The target is the transcriptional antiterminator Rof from a Gammaproteobacteria bacterium.

Target sequence: MTDYVPIDCDQHSVLELLAMRRVPVTLEGVDEQGEACRLQGVVCDVVTRDGGEYLVLACADRRISTRLDRISVLLGGHDDVLWRQKNGNHD

Starting nanobody, numbered sequentially along the chain: EVQLAESGGGLVEPGGSLRLSCAASGRISSLLSMGWGRQAPGKQRELVATIFNDGETNYVDSVKGRFTISRDNAKNTVYLQMNSLKPEDTAVYYCNALGVLPNGLLERSWGQGTQVTVSS

Backbone model:
């Protein structure tokens, strides 16, 4: 679990604000296998775990953790872009 | 854990149709989406069609308008209707499911695959 490279500090600060305000979002990104995924939930935390940083969404009766570098975009109501990954291109 | 069982593959002429089925069992209450990927000889596996819990769908551009994914929630089964098949659609088609583990991390599971061959 050591291939994580921290995201930009300004982008990280936006995620912390979304968590403080419990903002409902649609998250688009990739899973650990690199396949596209889409999740819906309320942003409730940003945590450090096993050498990576994760956005925690509350989704019904469960919490879903997505590593920050795998998130492409967070959408709000009416598909408003609340946050977008600046370094989304991968080698 | 989630178990996936595909069926419906076969040999078909160009322009023909096939319908794939995938039944899910096990920890199905934790699923966020189900879908289909495919792997042609010598190529990497690619996602083809996905259906999310809210009923929204997503397709790779090469199949839009020809393939339709649907779900029967009572049977925990997804279907892929493949119309206007082309030789480039020849591949092993894999069902997949994206679920949430108890620790909150995502896990994508894949079935064993079903062969689709489009040939004159």
């Amino acid at each position: 679990m050591t291939d994580y490279v921290p995201i930009d500090c300004d982008q990280h600060s936006v995620l912390e604000l979304l968590a403080m305000r419990r903002v409902p979002v649609t998250l688009e990104g990739v899973d650990e296998q690199g396949e596209a995924c889409r999740l819906q939930g309320v942003v409730c935390d940003v945590v450090t775990r096993d050498g990576g940083e994760y956005l925690v969404l509350a989704c019904a009766d469960r919490r879903i953790s997505t590593r920050l570098d795998r998130i492409s975009v967070l959408l709000g109501g009416h598909d408003d872009v609340l946050w977008r990954q600046k370094n989304g291109n991968h080698d | 854990e989630v178990q996936l069982a595909e069926s419906g593959g076969g040999l078909v002429e160009p322009g023909g149709s096939l319908r794939l089925s995938c039944a899910a069992s096990g920890r199905i209450s934790s699923l966020l989406s189900m879908g289909w990927g495919r792997q042609a000889p010598g190529k990497q596996r690619e996602l083809v069609a996905t259906i999310f819990n809210d009923g929204e769908t997503n397709y790779v551009d090469s199949v839009k308008g020809r393939f339709t994914i649907s779900r029967d929630n009572a049977k925990n089964t997804v279907y892929l209707q493949m119309n206007s098949l082309k030789p480039e659609d020849t591949a092993v088609y894999y069902c997949n499911a994206l679920g949430v583990l108890p620790n909150g991390l995502l896990e994508r599971s894949w079935g064993q695959g079903t062969q689709v061959t489009v040939s004159s």

All structures and outcomes here come from computational prediction, not from laboratory measurement.

## Design 1: L31F

Predicted affinity for the L31F variant goes down. Neither the original leucine nor the larger phenylalanine at this CDR1 position keeps a steady contact with the target, so the contacts do not explain the loss. The starting nanobody remains the running best.

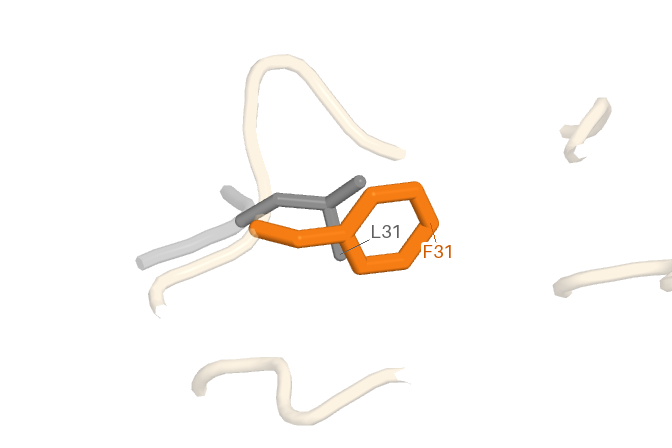
The L31F change, with no target residue near enough to draw; close-ups show the old side chain in gray, the new one in orange and target residues in blue. Throughout, dashed lines are the polar contacts of just the one model drawn; only those that persist from model to model count as bonds in the text.

## Design 2: F52L

The F52L variant is predicted to bind worse than the running best. In CDR2, Phe52 packs against the target's Arg38. With leucine, the nanobody docks differently, and residue 52 lies against target Val81, Leu82 and Trp83 instead. A flat ring suits an arginine side chain, and its removal may loosen the original arrangement. Phe52 stays.

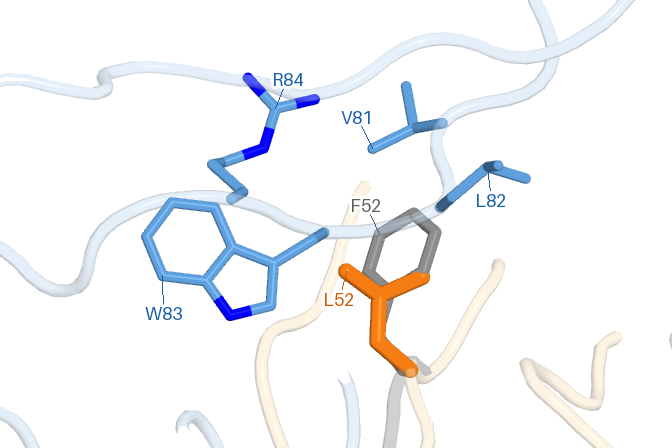
F52L with target Val81, Leu82, Trp83 and Arg84, the old binder superimposed on the new pose.

## Design 3: R108Q

Against the target, the R108Q variant performs worse in prediction than the running best. Arg108 in CDR3 forms a salt bridge with target Asp31, packs against Glu35, and makes hydrogen bonds involving the backbone to Gln33 and Ala36. With glutamine, no reliable complex is predicted. Glutamine can form hydrogen bonds, but it probably lacks the charge and reach this acidic patch needs. The change is dropped.

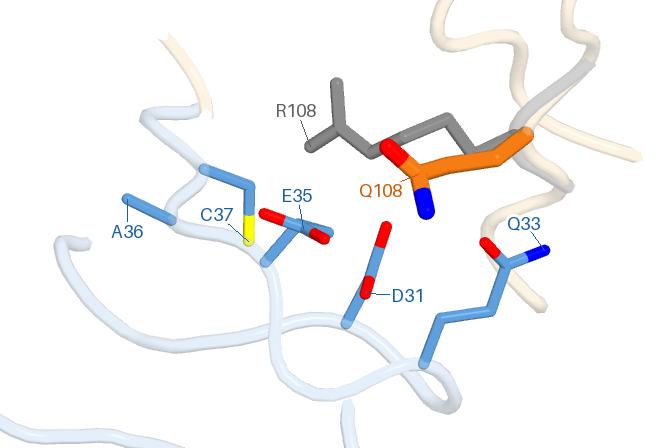
R108Q overlaid on the earlier pose, with target Asp31, Gln33, Glu35, Ala36 and Cys37.

## Design 4: L106D

Predicted affinity for the L106D variant falls sharply. Leu106 in CDR3 rests against the target's Leu39 and Ile64, whereas the aspartate variant cannot be placed with confidence. Burying a carboxylate against two hydrophobic side chains would strip it of water without supplying a partner, which is the likely cost. Leu106 is retained.

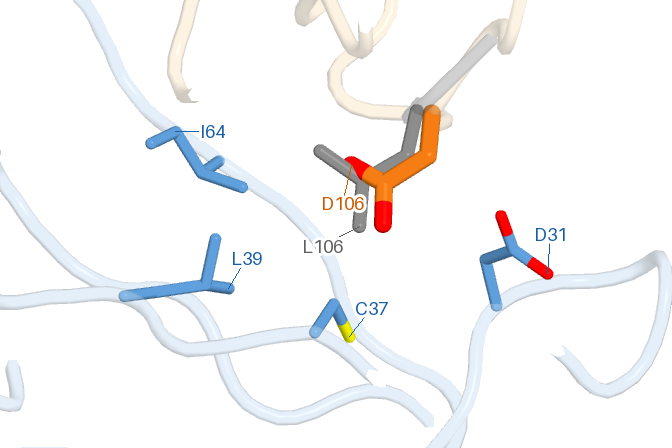
L106D overlaid on the earlier pose, with target Asp31, Cys37, Leu39 and Ile64.

## Design 5: G104D

Compared with the running best, the G104D variant has better predicted binding. Gly104 in CDR3 forms a backbone-to-backbone hydrogen bond with target Ser65. Aspartate keeps that bond and adds packing against target Arg63, while the binder's Leu105 gains contact with Ser65. The extra packing may account for the gain, and a negative charge should be comfortable beside arginine, although no salt bridge appears. This design becomes the running best.

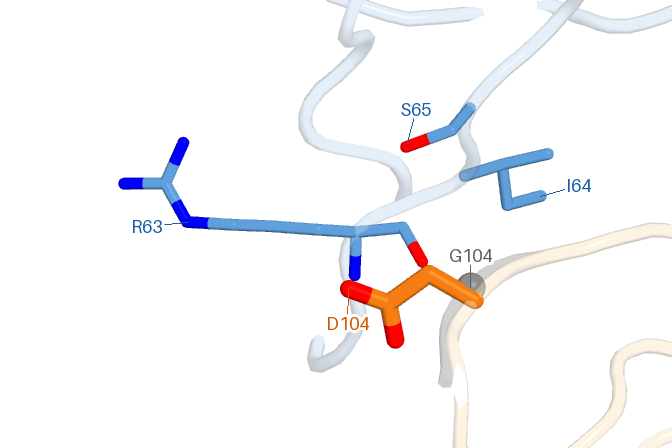
G104D with target Arg63, Ile64 and Ser65.

## Design 6: N58R

Against the target, the N58R variant is predicted to outperform the running best. Asn58 in CDR2 has no lasting target contact, but the longer arginine reaches target Glu28 and forms a salt bridge. It also brings a positive charge close to target Arg38, a repulsion that the gain apparently outweighs.

Elsewhere, the binder's Asp54 now packs and hydrogen-bonds with target Gln40, its Glu56 packs against Arg38, and its Leu105 loses the contact with Ser65. N58R is carried forward alongside G104D.

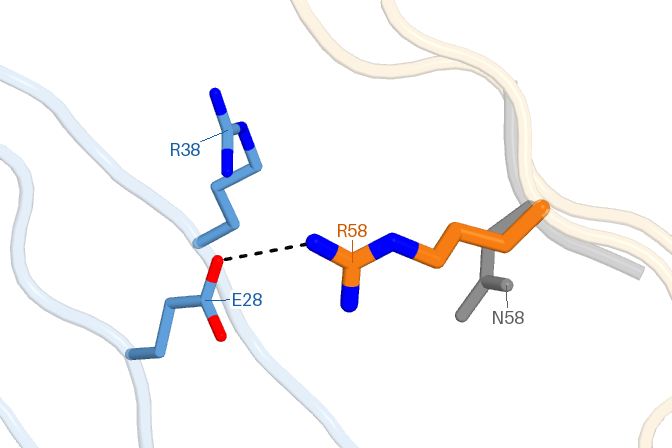
N58R with target Glu28 and Arg38.

## Design 7: F52L

Predicted affinity for F52L, now made alongside G104D and N58R, goes down steeply. Phe52 packs against target Arg38 in the running best, and with leucine no dependable binding arrangement emerges. Leucine thus loses on both backgrounds, suggesting that hydrophobicity alone cannot stand in for the ring. The running best is unchanged.

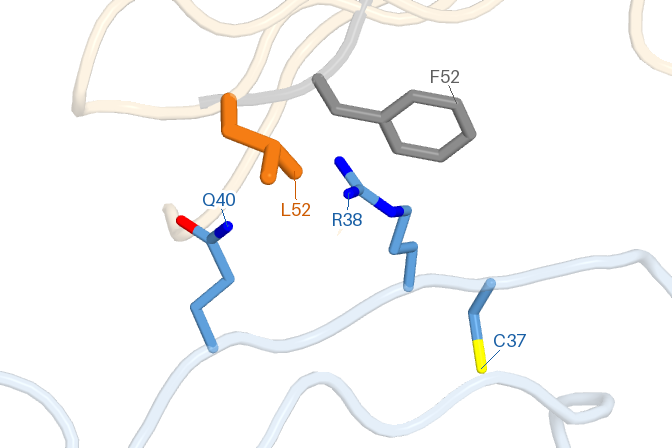
F52L with target Cys37, Arg38 and Gln40.

## Design 8: L32D

The L32D variant is judged a far weaker binder than the running best in the prediction. Leu32 in CDR1 contacts target Leu39 and Ile64, the hydrophobic pair encountered at binder position 106. Aspartate leaves the placement of the nanobody uncertain, probably because a short, charged side chain fits this nonpolar surface poorly. The change is discarded.

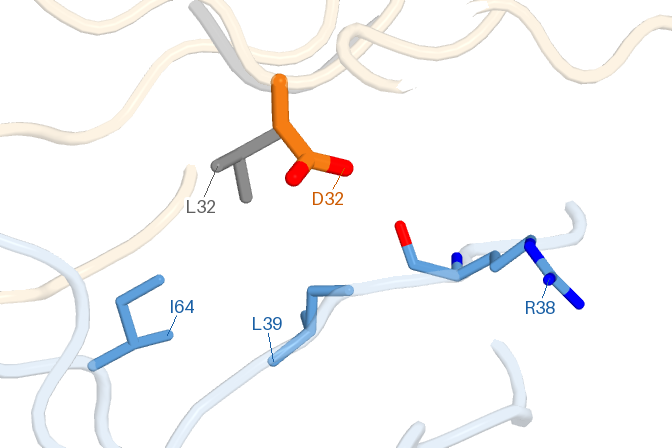
L32D overlaid on the earlier pose, with target Arg38, Leu39 and Ile64.

## Design 9: L32W

Against the target, the modelled L32W variant performs far worse than the running best. Leucine's packing against target Leu39 and Ile64 again gives way to an unreliable complex. Tryptophan is largely nonpolar but much bulkier and may crowd the site. Together with the aspartate result, this suggests that position 32 needs both hydrophobicity and moderate size. Leu32 stays.

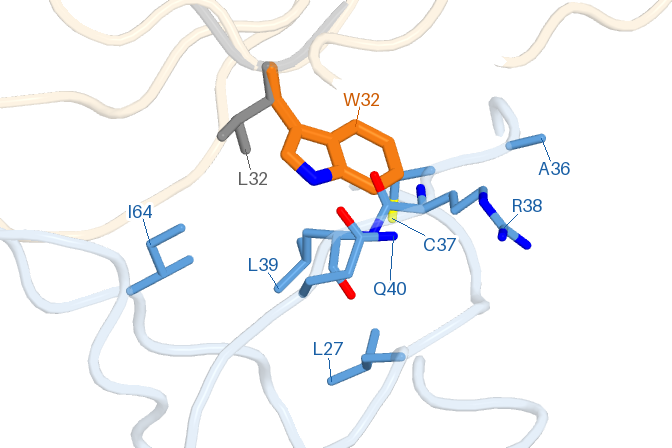
L32W overlaid on the earlier pose, with target residues including Cys37, Arg38, Leu39 and Ile64.

## Design 10: L101Y

Predicted affinity for the L101Y variant drops by a wide margin. Leu101 in CDR3 makes no consistent contact with the target, yet tyrosine here yields no trustworthy docking. The contacts offer no explanation, though an effect on the loop's shape is possible. Leu101 is kept.

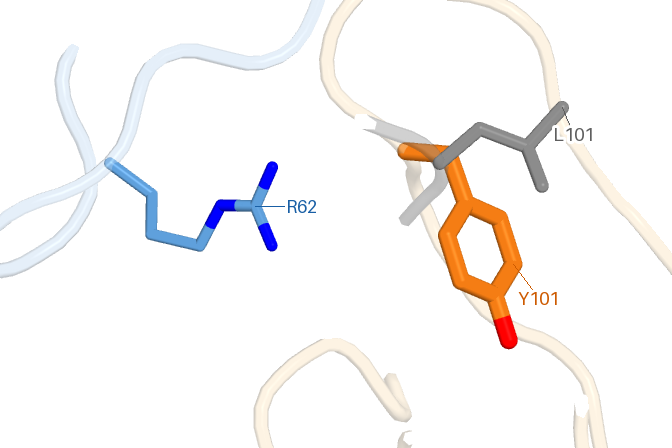
L101Y overlaid on the earlier pose, with target Arg62.

## Design 11: F52Y

Set against the running best, the F52Y variant has far better predicted binding. Tyrosine packs against target Arg38 just as phenylalanine does. Elsewhere, contact with target Leu39 passes from the binder's Leu32 to its Leu106, and the binder's Asp54 loses its packing and hydrogen bond with target Gln40.

Keeping the ring fits the inference from both leucine variants that Arg38 favors an aromatic partner. The added hydroxyl makes no identified hydrogen bond to the target, however, and the contacts do not explain the size of the gain. F52Y joins G104D and N58R in the running best.

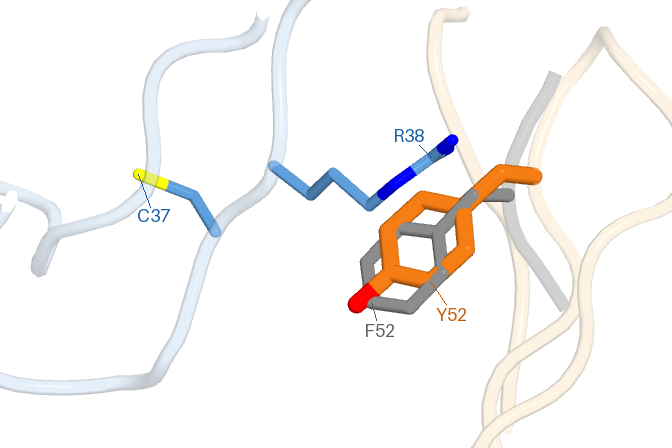
F52Y with target Cys37 and Arg38.

## Design 12: V100T

Against the target, the V100T variant is expected to perform far worse than the running best. Val100 in CDR3 packs against target Ile64. Threonine keeps this contact and adds one with Arg62. The binder's Ser30 also gains a backbone hydrogen bond to Arg62, and its framework Leu47 gains packing against target Ala36.

Added contacts therefore do not guarantee a better design. Threonine resembles valine in shape but exchanges a methyl for a hydroxyl, which may be costly beside hydrophobic Ile64. Val100 is retained.

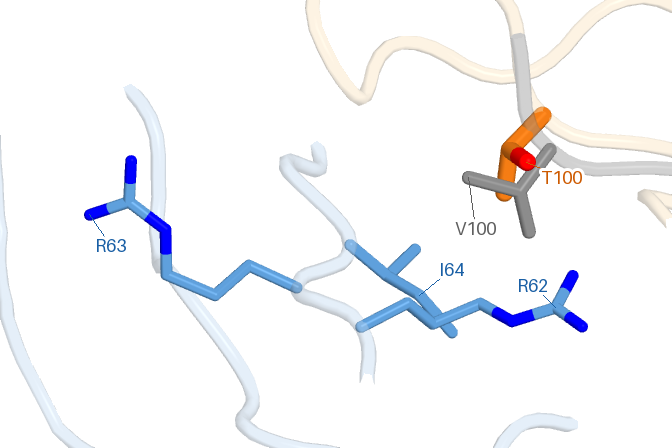
V100T with target Arg62, Arg63 and Ile64.

## Design 13: S29R

Predicted affinity for the S29R variant declines greatly. In the running best, Ser29 in CDR1 only grazes target Arg62, and arginine finds no stable contact at all. So small a loss of contact hardly explains the result, but repulsion between the two arginines may contribute. The change is not kept.

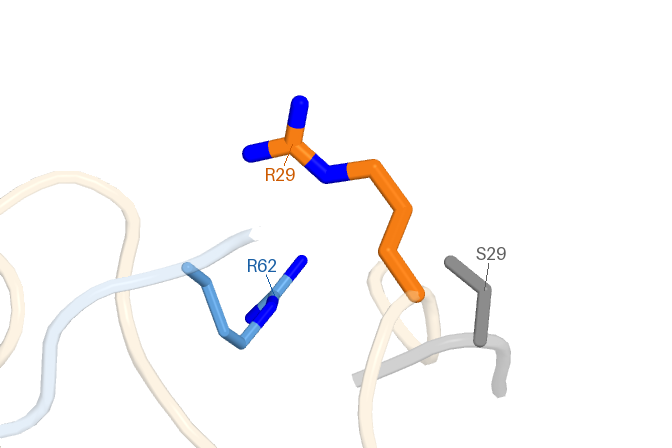
S29R with target Arg62.

## Design 14: L98P

The computed binding of the L98P variant is far worse than that of the running best. Leu98, near the start of CDR3, lightly brushes target Asp31, Cys37 and Leu39. With proline, the complex is not predicted with confidence. Proline restricts the backbone and removes an amide hydrogen, so it may distort the loop that supplies much of the interface. Leu98 stays.

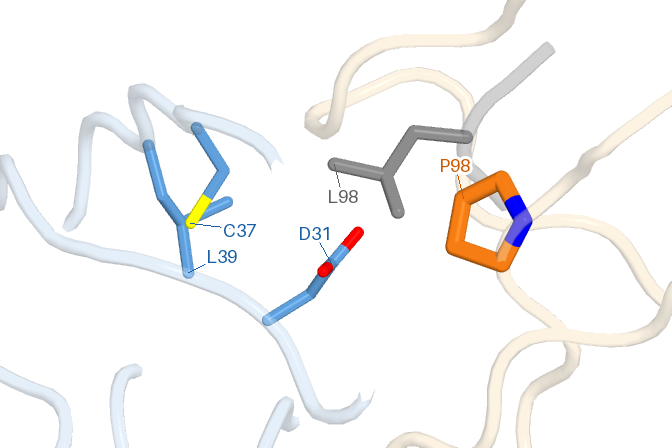
L98P with target Asp31, Cys37 and Leu39.

## Design 15: R108Y

Against the target, the R108Y variant falls far below the running best in prediction. Arg108 still bridges to target Asp31 and engages Gln33, Glu35 and Ala36, whereas the tyrosine variant has no well-defined position on the target. A neutral ring offers packing surface but cannot form the salt bridge, a shortcoming it shares with glutamine. The change is rejected.

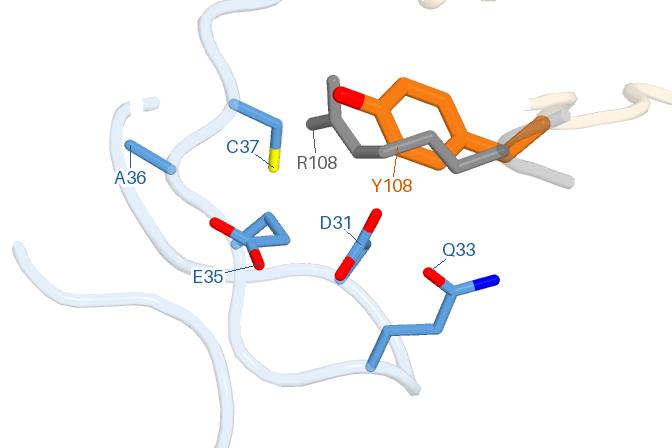
R108Y overlaid on the earlier pose, with target Asp31, Gln33, Glu35, Ala36 and Cys37.

## Design 16: R108H

Predicted affinity for the R108H variant goes down sharply. Arginine's network with target Asp31, Gln33, Glu35 and Ala36 again gives way to an uncertain complex. Histidine is shorter and mostly uncharged at neutral pH. All three replacements lose, which points to a need for a long, positively charged side chain. Arg108 is retained.

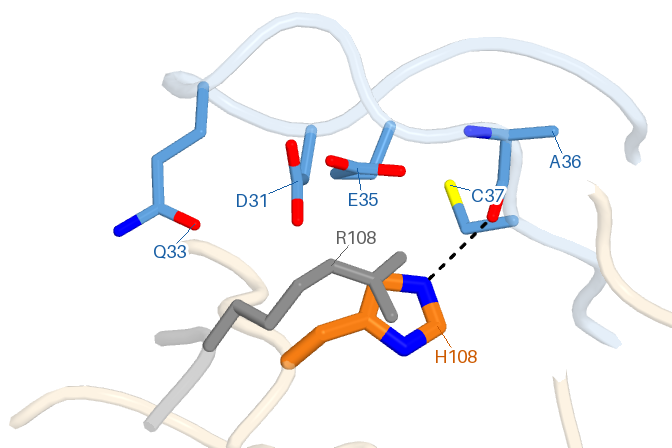
R108H with target Asp31, Gln33, Glu35, Ala36 and Cys37.

## The overall best design

Design 11, carrying F52Y, N58R and G104D, is the best overall. Its interface is predicted with confidence, and its computed binding is far better than that of the starting nanobody.

Final sequence: EVQLAESGGGLVEPGGSLRLSCAASGRISSLLSMGWGRQAPGKQRELVATIYNDGETRYVDSVKGRFTISRDNAKNTVYLQMNSLKPEDTAVYYCNALGVLPNDLLERSWGQGTQVTVSS

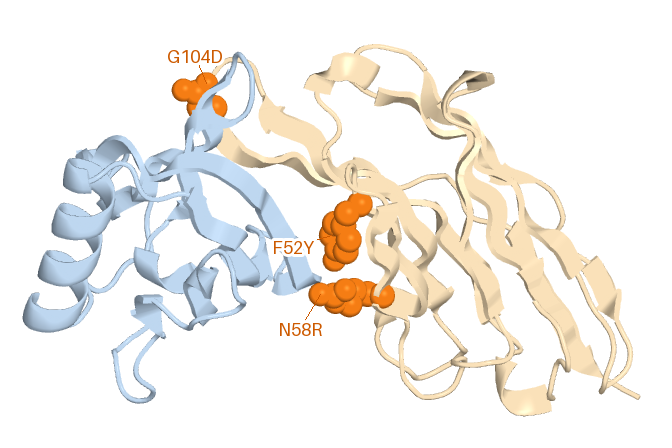
The final complex, with the target in pale blue, the binder in pale orange and the side chains that differ from the start as orange spheres.

## What the predictions favor against Rof

At the target's hydrophobic patch, the predictions favor moderately sized aliphatic side chains: binder Leu32 and Val100 against Ile64, and Leu106 against Leu39 and Ile64. At the acidic patch around target Asp31 and Glu35, they favor arginine at binder position 108. Target Arg38 is best served by an aromatic ring at position 52, tyrosine above phenylalanine. Arginine at position 58 adds a salt bridge to target Glu28, and aspartate at 104 packs against target Arg63 while preserving the backbone bond to Ser65.

Other contacts support the modelled interface but are untested by substitution. Binder Asp54 and Glu56 meet target Arg38, binder Asn103 and Leu105 meet target Arg49, and Leu105 also meets target Tyr54. From the framework, Leu47 and Trp110 pack against target Glu35, with Trp110 also hydrogen-bonding to Gln33.

The predictions argue against charge at binder positions 32 and 106, excess bulk at 32, a hydroxyl at 100, loss of the ring at 52 and loss of the positive charge at 108. They also disfavor arginine at 29, phenylalanine at 31, proline at 98 and tyrosine at 101, so a position with little target contact should not be assumed free to change.